Researcher: The target is a DUF1330 domain-containing protein from Pseudomonadota, and the binder is an antibody Fv, numbered sequentially along each chain.

Target: MPKAYWIARVNVSDPQAYAGYMALGPAALIAGGGTLLSRGGRSVALEGPEPSERTVVIEFPSMEAAQACHDSPAYRAAREKRHGAAEVEILIVEGLD

Starting design: VH: QVQLVQSGAEVKKPGSSVKVSCKASGGISGYAFYSWVRQAPGQGLEWMGWIYLALRMTNYAQKFQGRVIITADESSNTAYMELNSLKSEDTAVYYCAKFKVPVPEEDDDLSDRDFEIWGQGTMVTVSS VL: DIVLTQTPLSLPVSLGDQASISCRSSQSLLGSDGNNRMHWYLQKPGQSPKLLIYKVSNRASGVPDRFSGSGSGTDFTLKISRVEAEDLGVYFCSQLGKSSDSTFGAGTKLELK

Structure prediction before any mutation:
């Protein structure tokens, strides 16, 4: 099965509330089979709009695994902690193979 | 048991800088905030800023914006606060403090109930 | 910016008295998670501040049950049911906001008559 890449763009408006997400989110992603490839590393917009404050890239063993992780009870609990605390855009994209 | 141990007292001249260290005995946690708070003699507490490594974020109080730099070094388990362009009114005890945001469903033992721990303070005296 | 107003600024007591300290916020401290982000600290002479109460009413580790906190929105109260000598010092309320401001009240000195 091809790998999948979870790409998140995040602008945090309430860091203390978002810290509640950070207490749960990474564990839920790892439990869902995610491997963190980039986690708020320096980013540069070469073309297009300015980059978000944070960009997160996570590898999953499949598109199905990434979707299941997003829909999991553990990740839903984490997502509730960031509600109202950040603007978040997440996509998953299938890789080669 | 996390403890925060700060560097020793300093005497500085106006216009110079100071960098206070805060060593965390249990290591620097990326999931905790490390705050800096100062207290001038006989005065109350004044928040200066914090760092949160999991988000690679710092926030500074508007009063100190442009003069304060807060950093942390996970390899040495130490947080730092640097205050530039010192004035006599910067004479104070400088505290570091750690807190983590409690999660309601966390059924941790009593060890996770330490939501804020303070260093012993560092006296910085600014005089000519 | 959120302003915290503590009253009284000085509270003389006898040992065994009840004590009550008020903190009023210029804005609601109710977070999006439904928690009021109000905390209480005690600073004893010559010591660093120590957390007593977090999120209005939760006692920190090792804090005796004679300390209690209450309130919501903009009005908050710390009570000590029976003041002991170890309780003397300056009490600060504090808020942890969502922006760059974390602020403290001016403090209330609990001292013997």
């Amino acid at each position: 099965m091809p790998k999948a890449y979870w790409i998140a763009r995040v602008n945090v408006s309430d860091p203390q509330a978002y810290a509640g997400y950070m207490a749960l989110g990474p564990a839920a992603l790892i439990a869902g089979g995610g491997t963190l490839l980039s986690r708020g590393g320096r980013s540069v917009a070469l073309e297009g709009p300015e980059p978000s404050e944070r960009t997160v890239v996570i590898e999953f063993p499949s598109m199905e695994a990434a979707q299941a992780c997003h829909d999991s009870p553990a990740y839903r609990a984490a997502r509730e902690k960031r509600h109202g605390a950040a603007e978040v855009e997440i996509l998953i994209v299938e890789g080669l193979d | 048991q996390v403890q925060l141990v700060q560097s020793g007292a300093e005497v500085k001249k106006p216009g110079s800088s100071v960098k206070v260290s805060c060593k965390a005995s249990g290591g620097i946690s990326g999931y905790a905030f490390y705050s800096w708070v100062r207290q001038a003699p006989g005065q109350g507490l004044e928040w200066m800023g914090w760092i949160y490594l999991a988000l690679r974020m710092t926030n500074y109080a508007q009063k100190f914006q442009g003069r304060v730099i807060i950093t942390a070094d996970e390899s040495s388990n130490t947080a730092y606060m640097e205050l530039n362009s010192l004035k006599s009114e910067d004479t104070a005890v400088y505290y570091c403090a750690k807190f983590k945001v409690p999660v309601p469903e966390e059924d941790d033992d009593l060890s996770d109930r330490d939501f804020e721990i303070w260093g012993q303070g560092t006296m910085v005296t600014v005089s000519s | 910016d959120i302003v915290l107003t503590q009253t009284p600024l000085s509270l003389p007591v006898s040992l065994g008295d009840q004590a009550s300290i008020s903190c009023r916020s210029s804005q609601s401290l109710l977070g999006s998670d439904g928690n009021n982000r109000m905390h209480w600290y005690l600073q004893k002479p010559g010591q660093s501040p120590k957390l007593l109460i977090y999120k209005v009413s939760n006692r920190a580790s090792g804090v005796p049950d004679r300390f209690s906190g209450s309130g919501s929105g903009t009005d908050f109260t710390l009570k000590i049911s029976r003041v002991e000598a170890e309780d003397l010092g300056v009490y600060f309320c504090s808020q942890l906001g969502k922006s760059s401001d974390s602020t403290f009240g001016a403090g209330t000195k609990l001292e013997l008559k």

How does it sit?

Modeller: Every structure and outcome here is a model prediction, not an experimental result. The Fv lies across a target helix. Heavy-chain F33, W50 and M57 gather around target P15, while heavy-chain Y31, Y52, L55, V101 and V103 cover the stretch from target Y18 to A23. Light-chain R37 forms a salt bridge with target D14, and the light-chain G97 backbone hydrogen-bonds to target Q16.

Researcher: With that as the parent sequence, is there any binding benefit from heavy-chain F33I?

Modeller: None; it's a predicted liability. The CDR-H1 phenylalanine rests on target P15, Q16 and A19, whereas the isoleucine variant has no reliable pose. A flat ring probably covers this helix surface better than a branched side chain.

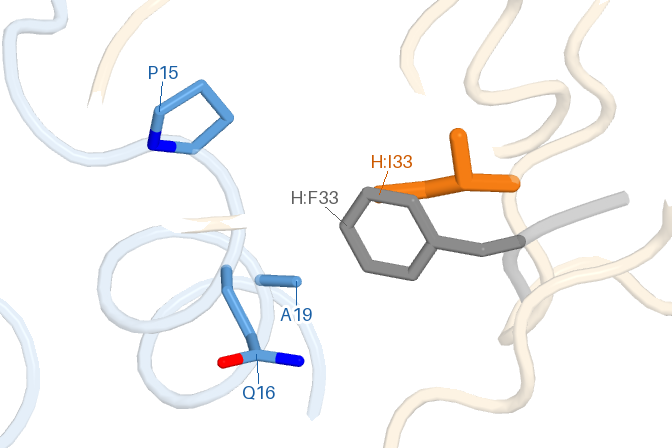
Heavy-chain F33I beside target P15, Q16 and A19, with the old side chain gray, the new one orange and target residues blue. In every panel, a dashed line is a polar contact in that particular model; only those that persist from model to model count as bonds in the text.

Researcher: Is the variant with heavy-chain R56Y and light-chain S32G a stronger binder?

Modeller: No, it's predicted to be weaker. Heavy-chain R56 in CDR-H2 only grazes target R39 to G41 and R54, and light-chain S32 in CDR-L1 grazes target H83. The variant's placement is uncertain, and such faint contacts don't explain the loss.

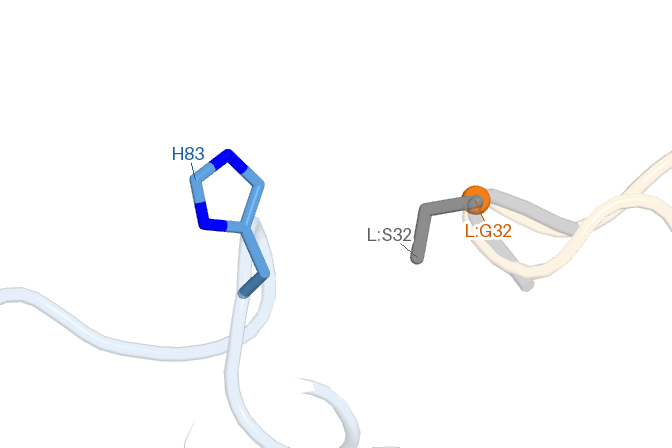
Light-chain S32G near target H83, overlaid on the parent pose.

Researcher: Is the effect of heavy-chain A54L, R56D and V103I on affinity positive, negative or null?

Modeller: Positive, as modelled, so this becomes the parent sequence. In CDR-H2, alanine hardly reaches the target, but leucine lies against target A19 and M22. The aspartate makes no lasting contact, though it removes a positive charge near target arginines. In CDR-H3, isoleucine keeps valine's contact with target A23. Heavy-chain Y52 also shifts from target A19 to P15. Better nonpolar coverage and less repulsion are both plausible, but their contributions can't be separated.

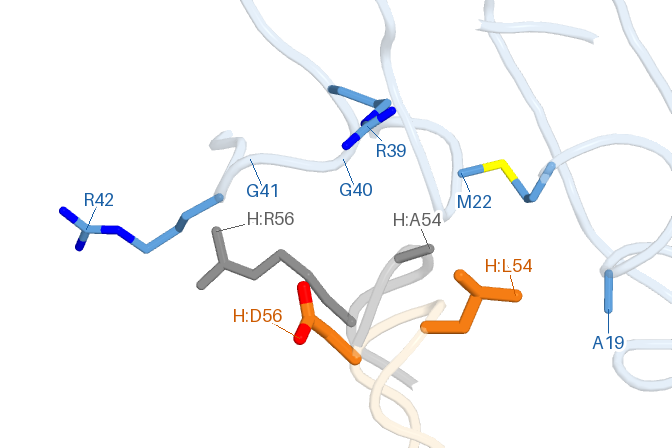
Heavy-chain A54L and R56D with target A19, M22 and R39 to R42.

Researcher: Do heavy-chain F33G and Y52G bring about stronger binding than the parent sequence has?

Modeller: No, predicted binding weakens greatly. Both rings sit on target P15, and the tyrosine hydrogen-bonds to its backbone. With glycines, no dependable pose emerges, probably because the proline loses its cover and the loops become more flexible.

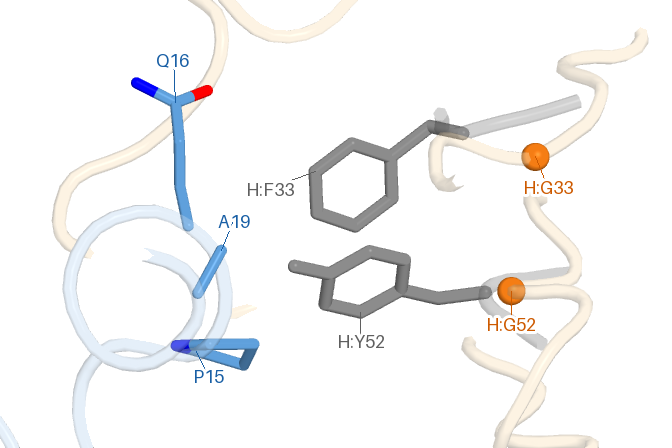
Heavy-chain F33G and Y52G near target P15, Q16 and A19, overlaid on the parent pose.

Researcher: Is it correct that the variant with light-chain S32L and D33N outperforms the parent sequence?

Modeller: Incorrect; it's expected to underperform badly. The serine now hydrogen-bonds to target D14 through both backbone and side chain and touches target G84, while the aspartate rests on target A17. The variant has no clear pose. Leucine can't replace the hydroxyl's bond, though the lost charge next door may matter too.

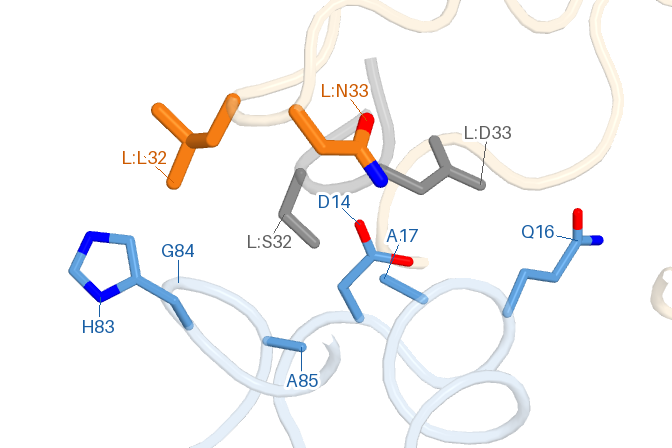
Light-chain S32L and D33N with target D14, Q16, A17 and H83 to A85.

Researcher: Would the variant with heavy-chain Y52W and light-chain L96D outcompete the parent sequence for the target?

Modeller: Plausibly it would, by prediction, and both substitutions carry forward. Tryptophan gives up tyrosine's hydrogen bond but spreads from target P15 across Y18, A19 and M22. In CDR-L3, leucine only brushes target Q16, whereas aspartate hydrogen-bonds to it through backbone and side chain. Either gain could offset the packing that heavy-chain L54 and L55 lose.

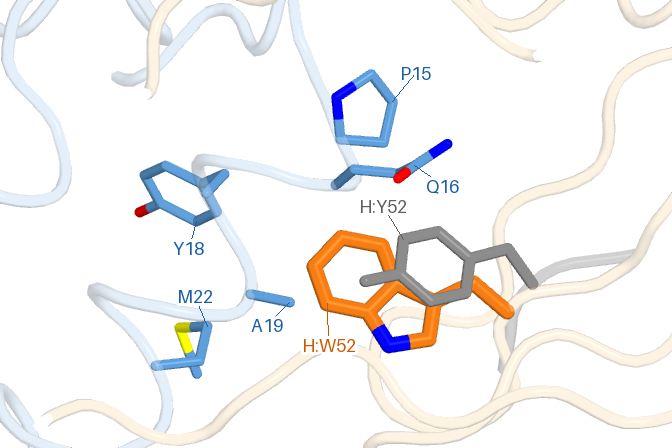
Heavy-chain Y52W with target P15, Q16, Y18, A19 and M22.

Researcher: Any binding benefit from heavy-chain L54F?

Modeller: None; the prediction makes it a liability. Phenylalanine touches target M22 just as leucine does, but heavy-chain W52 loses target P15. The larger ring may disturb its neighbours without adding useful contact.

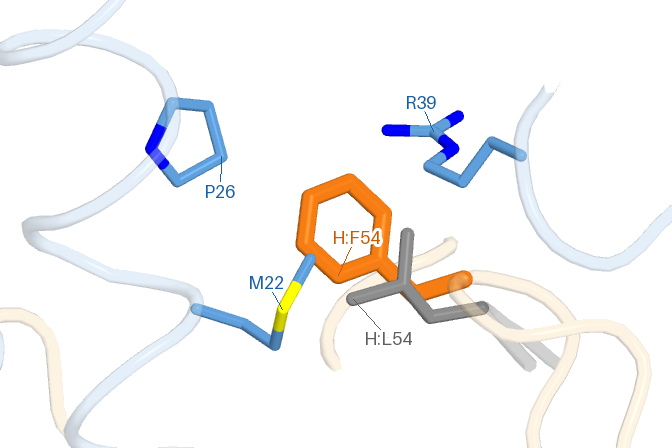
Heavy-chain L54F with target M22, P26 and R39.

Researcher: Is the variant with heavy-chain W52F and F99W a stronger binder?

Modeller: Yes, stronger in the model, making it the new parent sequence. Heavy-chain F52 keeps target P15 and A19 but releases Y18 and M22. Heavy-chain L54 regains target A19, and heavy-chain L55 regains target V12 and P15, perhaps because the smaller ring leaves room. In CDR-H3, the new tryptophan touches target Q16 less than phenylalanine does, and light-chain D96 loses its backbone bond there. Neither substitution can be credited alone.

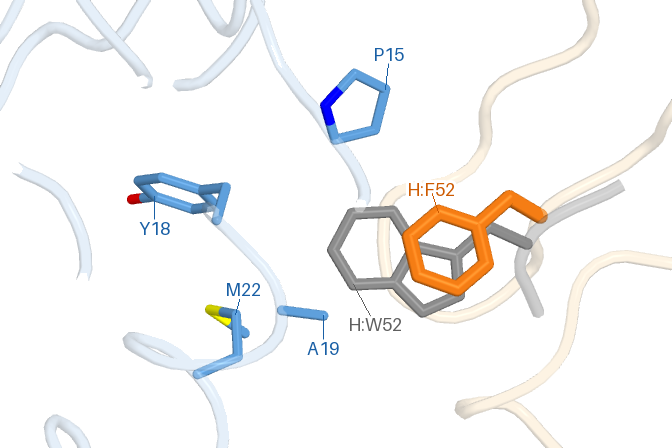
Heavy-chain W52F with target P15, Y18, A19 and M22.

Researcher: Is the effect of heavy-chain Y31T with light-chain D96E positive, negative or null?

Modeller: Strongly negative for predicted affinity. The CDR-H1 tyrosine hydrogen-bonds to the target M22 backbone and rests on target A23, while threonine makes no stable contact. Glutamate keeps aspartate's charge but loses the bond to target Q16, suggesting that length matters. Nearby packing on target P15 and A19 thins too.

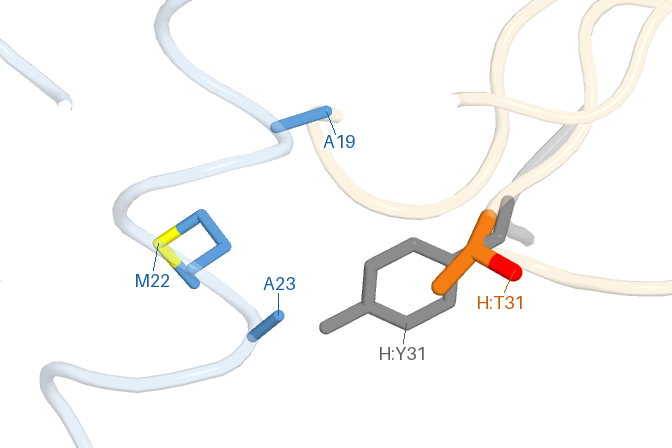
Heavy-chain Y31T with target A19, M22 and A23.

Researcher: Does light-chain D96L on its own bring about stronger binding?

Modeller: No, computed binding weakens. The hydrogen bond to target Q16 gives way to a glancing touch. This reversal isolates the position and suggests that the glutamine's amide needs a polar partner here.

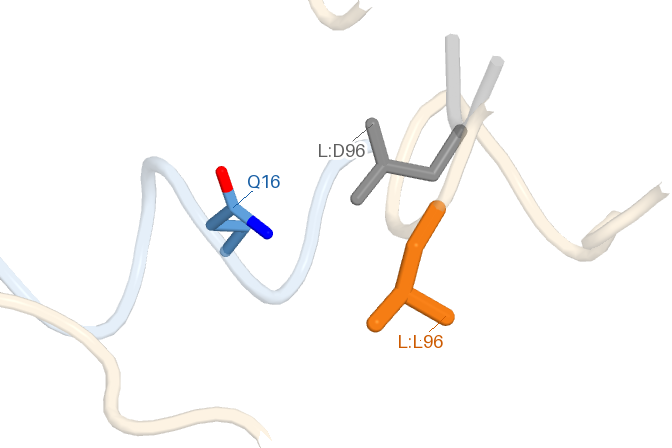
Light-chain D96L beside target Q16.

Researcher: Is it correct that the variant with heavy-chain I103W and light-chain D33R outperforms the parent sequence?

Modeller: Incorrect; it's predicted to fall far behind. The isoleucine sits on target A23, and the aspartate skims target D14 and A17. The variant can't be placed with confidence. Tryptophan may be too bulky, or the long, positive arginine may unsettle CDR-L1.

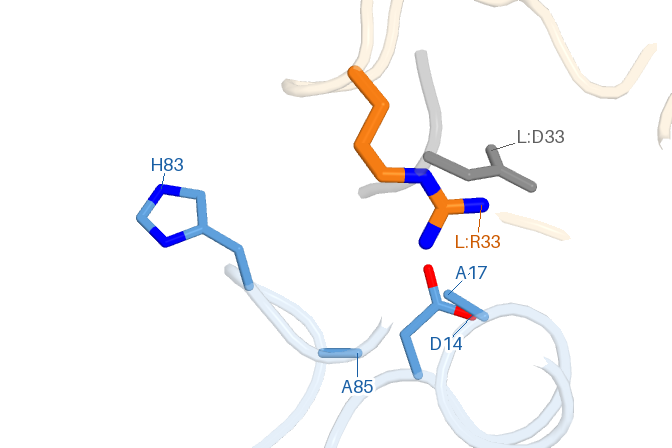
Light-chain D33R near target D14, A17, H83 and A85, overlaid on the parent pose.

Researcher: Would the variant with heavy-chain L55M and light-chain D96L outcompete the parent sequence?

Modeller: No, the model expects it to lose by a wide margin. Heavy-chain L55 in CDR-H2 nestles among target V12, P15, Y18, M22 and R54. Methionine keeps only target Y18 and R54, despite adding a backbone bond to the latter. Light-chain L96 touches target Q16 without bonding. The drop exceeds that for light-chain D96L alone, so methionine probably fits less well than branched leucine.

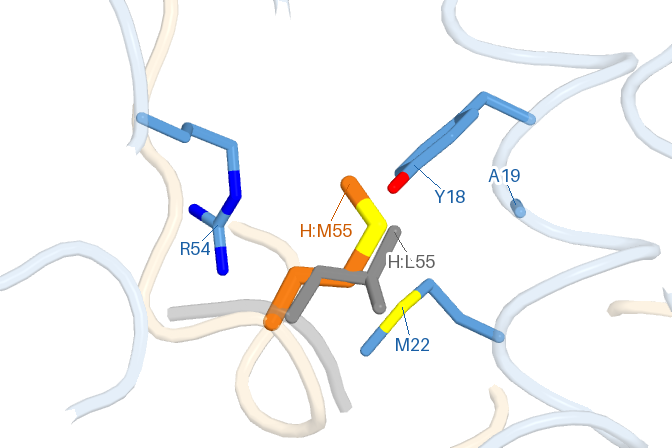
Heavy-chain L55M with target Y18, A19, M22 and R54, the parent binder overlaid on the variant's pose.

Researcher: Any binding benefit from heavy-chain L54F with light-chain D96N?

Modeller: None; the pair is a modelled liability. Phenylalanine keeps target M22 but loses A19, and heavy-chain L55 slips off target V12. Asparagine bonds to target Q16 through its backbone instead of its side chain. Since heavy-chain L54F is unfavorable alone in an earlier parent, asparagine's share is unclear.

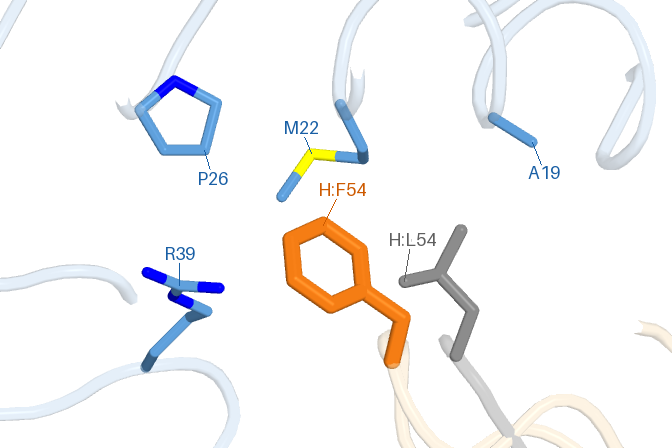
Heavy-chain L54F with target A19, M22, P26 and R39.

Researcher: Is the heavy-chain F115R variant a stronger binder?

Modeller: Yes, it's predicted to be stronger, and it becomes the parent sequence. Neither side chain at this CDR-H3 position holds a contact with the target. However, heavy-chain W99 now rests on target Q16 and light-chain R37 hydrogen-bonds to it, while heavy-chain Y31 loses its bond to target M22. The effect is presumably indirect, perhaps through loop shape.

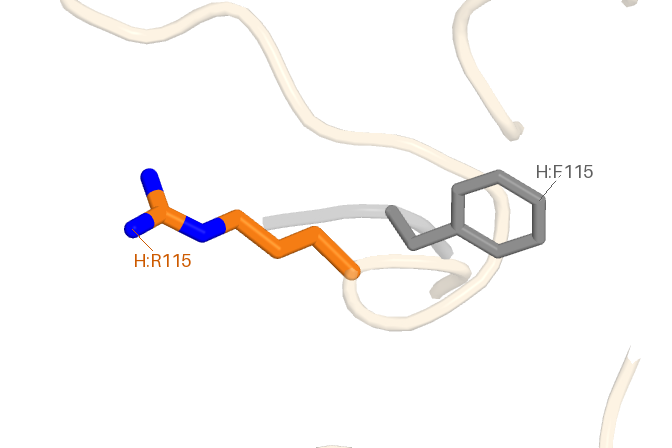
Heavy-chain F115R, with no target residue close enough to be drawn.

Researcher: Is the effect of heavy-chain Y31T with L54F positive, negative or null?

Modeller: Negative, by prediction. The tyrosine now lies on target A19, which threonine fails to reach. Phenylalanine matches leucine's contacts with target A19 and M22, but heavy-chain F33, L55 and V101 lose target P15, V12 and A19, respectively. Heavy-chain I103 picks up target A19, apparently without compensating.

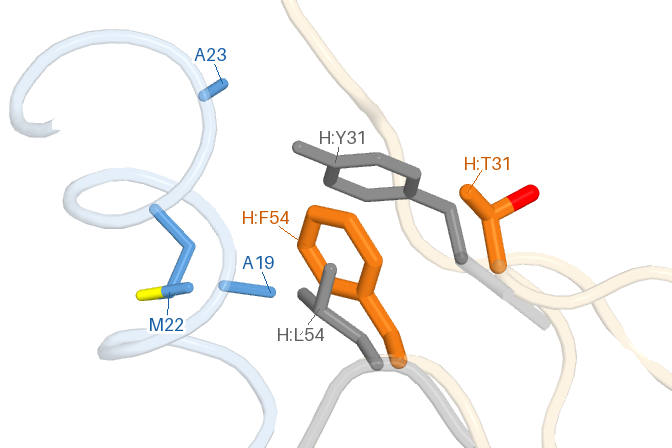
Heavy-chain Y31T and L54F with target A19, M22 and A23.

Researcher: Does heavy-chain L54F with light-chain L30V and M38F bring about stronger binding?

Modeller: No, modelled binding weakens. Neither CDR-L1 position engages the target before or after. Phenylalanine at heavy-chain 54 keeps target A19 and M22, yet heavy-chain Y31 and L55 and light-chain S32 all shed packing. Which substitution causes that is unclear.

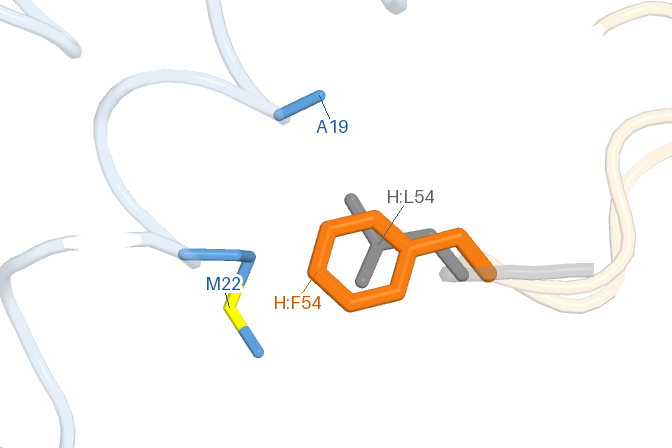
Heavy-chain L54F with target A19 and M22.

Researcher: Is it correct that heavy-chain L54F alone outperforms the current parent sequence?

Modeller: Incorrect; it underperforms in the prediction. The ring meets target A19 and M22 as leucine does, but heavy-chain Y31 loses target A19. Again, the extra bulk seems to cost a neighbour its contact.

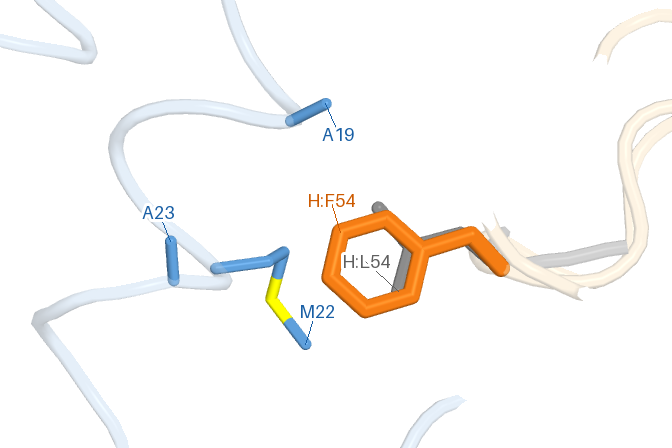
Heavy-chain L54F with target A19, M22 and A23.

Researcher: Which design is best overall?

Modeller: The one carrying heavy-chain Y52F, A54L, R56D, F99W, V103I and F115R with light-chain L96D. It has a confidently modelled interface and is predicted to bind far better than the starting design.

Final design: VH: QVQLVQSGAEVKKPGSSVKVSCKASGGISGYAFYSWVRQAPGQGLEWMGWIFLLLDMTNYAQKFQGRVIITADESSNTAYMELNSLKSEDTAVYYCAKWKVPIPEEDDDLSDRDREIWGQGTMVTVSS VL: DIVLTQTPLSLPVSLGDQASISCRSSQSLLGSDGNNRMHWYLQKPGQSPKLLIYKVSNRASGVPDRFSGSGSGTDFTLKISRVEAEDLGVYFCSQDGKSSDSTFGAGTKLELK

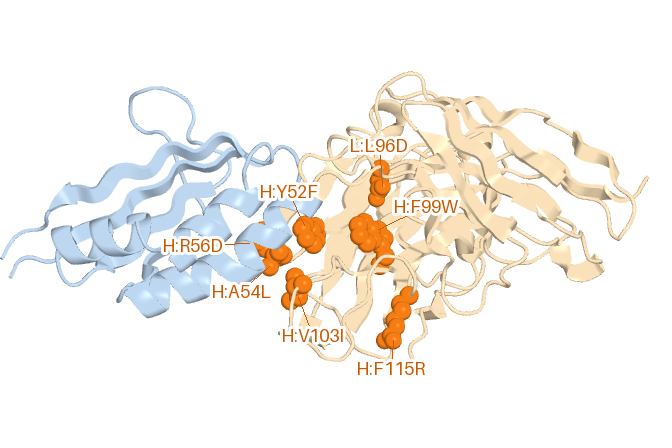
The whole final complex, target pale blue and binder pale orange, with side chains that differ from the start as orange spheres.

Researcher: What does this target want from a binder?

Modeller: The predictions favor close nonpolar cover of its helix. That means aromatic rings at heavy-chain 33, 50 and 52 around target P15, leucines at heavy-chain 54 and 55 against target M22 and its neighbours, and tyrosine at heavy-chain 31 on target A19. Heavy-chain I103 covers target A23.

Target D14 and Q16 call for polar partners: light-chain S32 and R37 for the former, and light-chain D96, R37 and S100 for the latter, with heavy-chain W99 alongside. Away from the contact surface, arginine is favored over phenylalanine at heavy-chain 115.

The clearest things to avoid, each unfavorable alone, are isoleucine at heavy-chain 33, phenylalanine at heavy-chain 54 and leucine at light-chain 96. On evidence from combined substitutions only, the predictions also discourage shrinking heavy-chain 31, stripping the ring from heavy-chain 52, putting methionine at heavy-chain 55 or tryptophan at heavy-chain 103, and altering light-chain S32 or D33.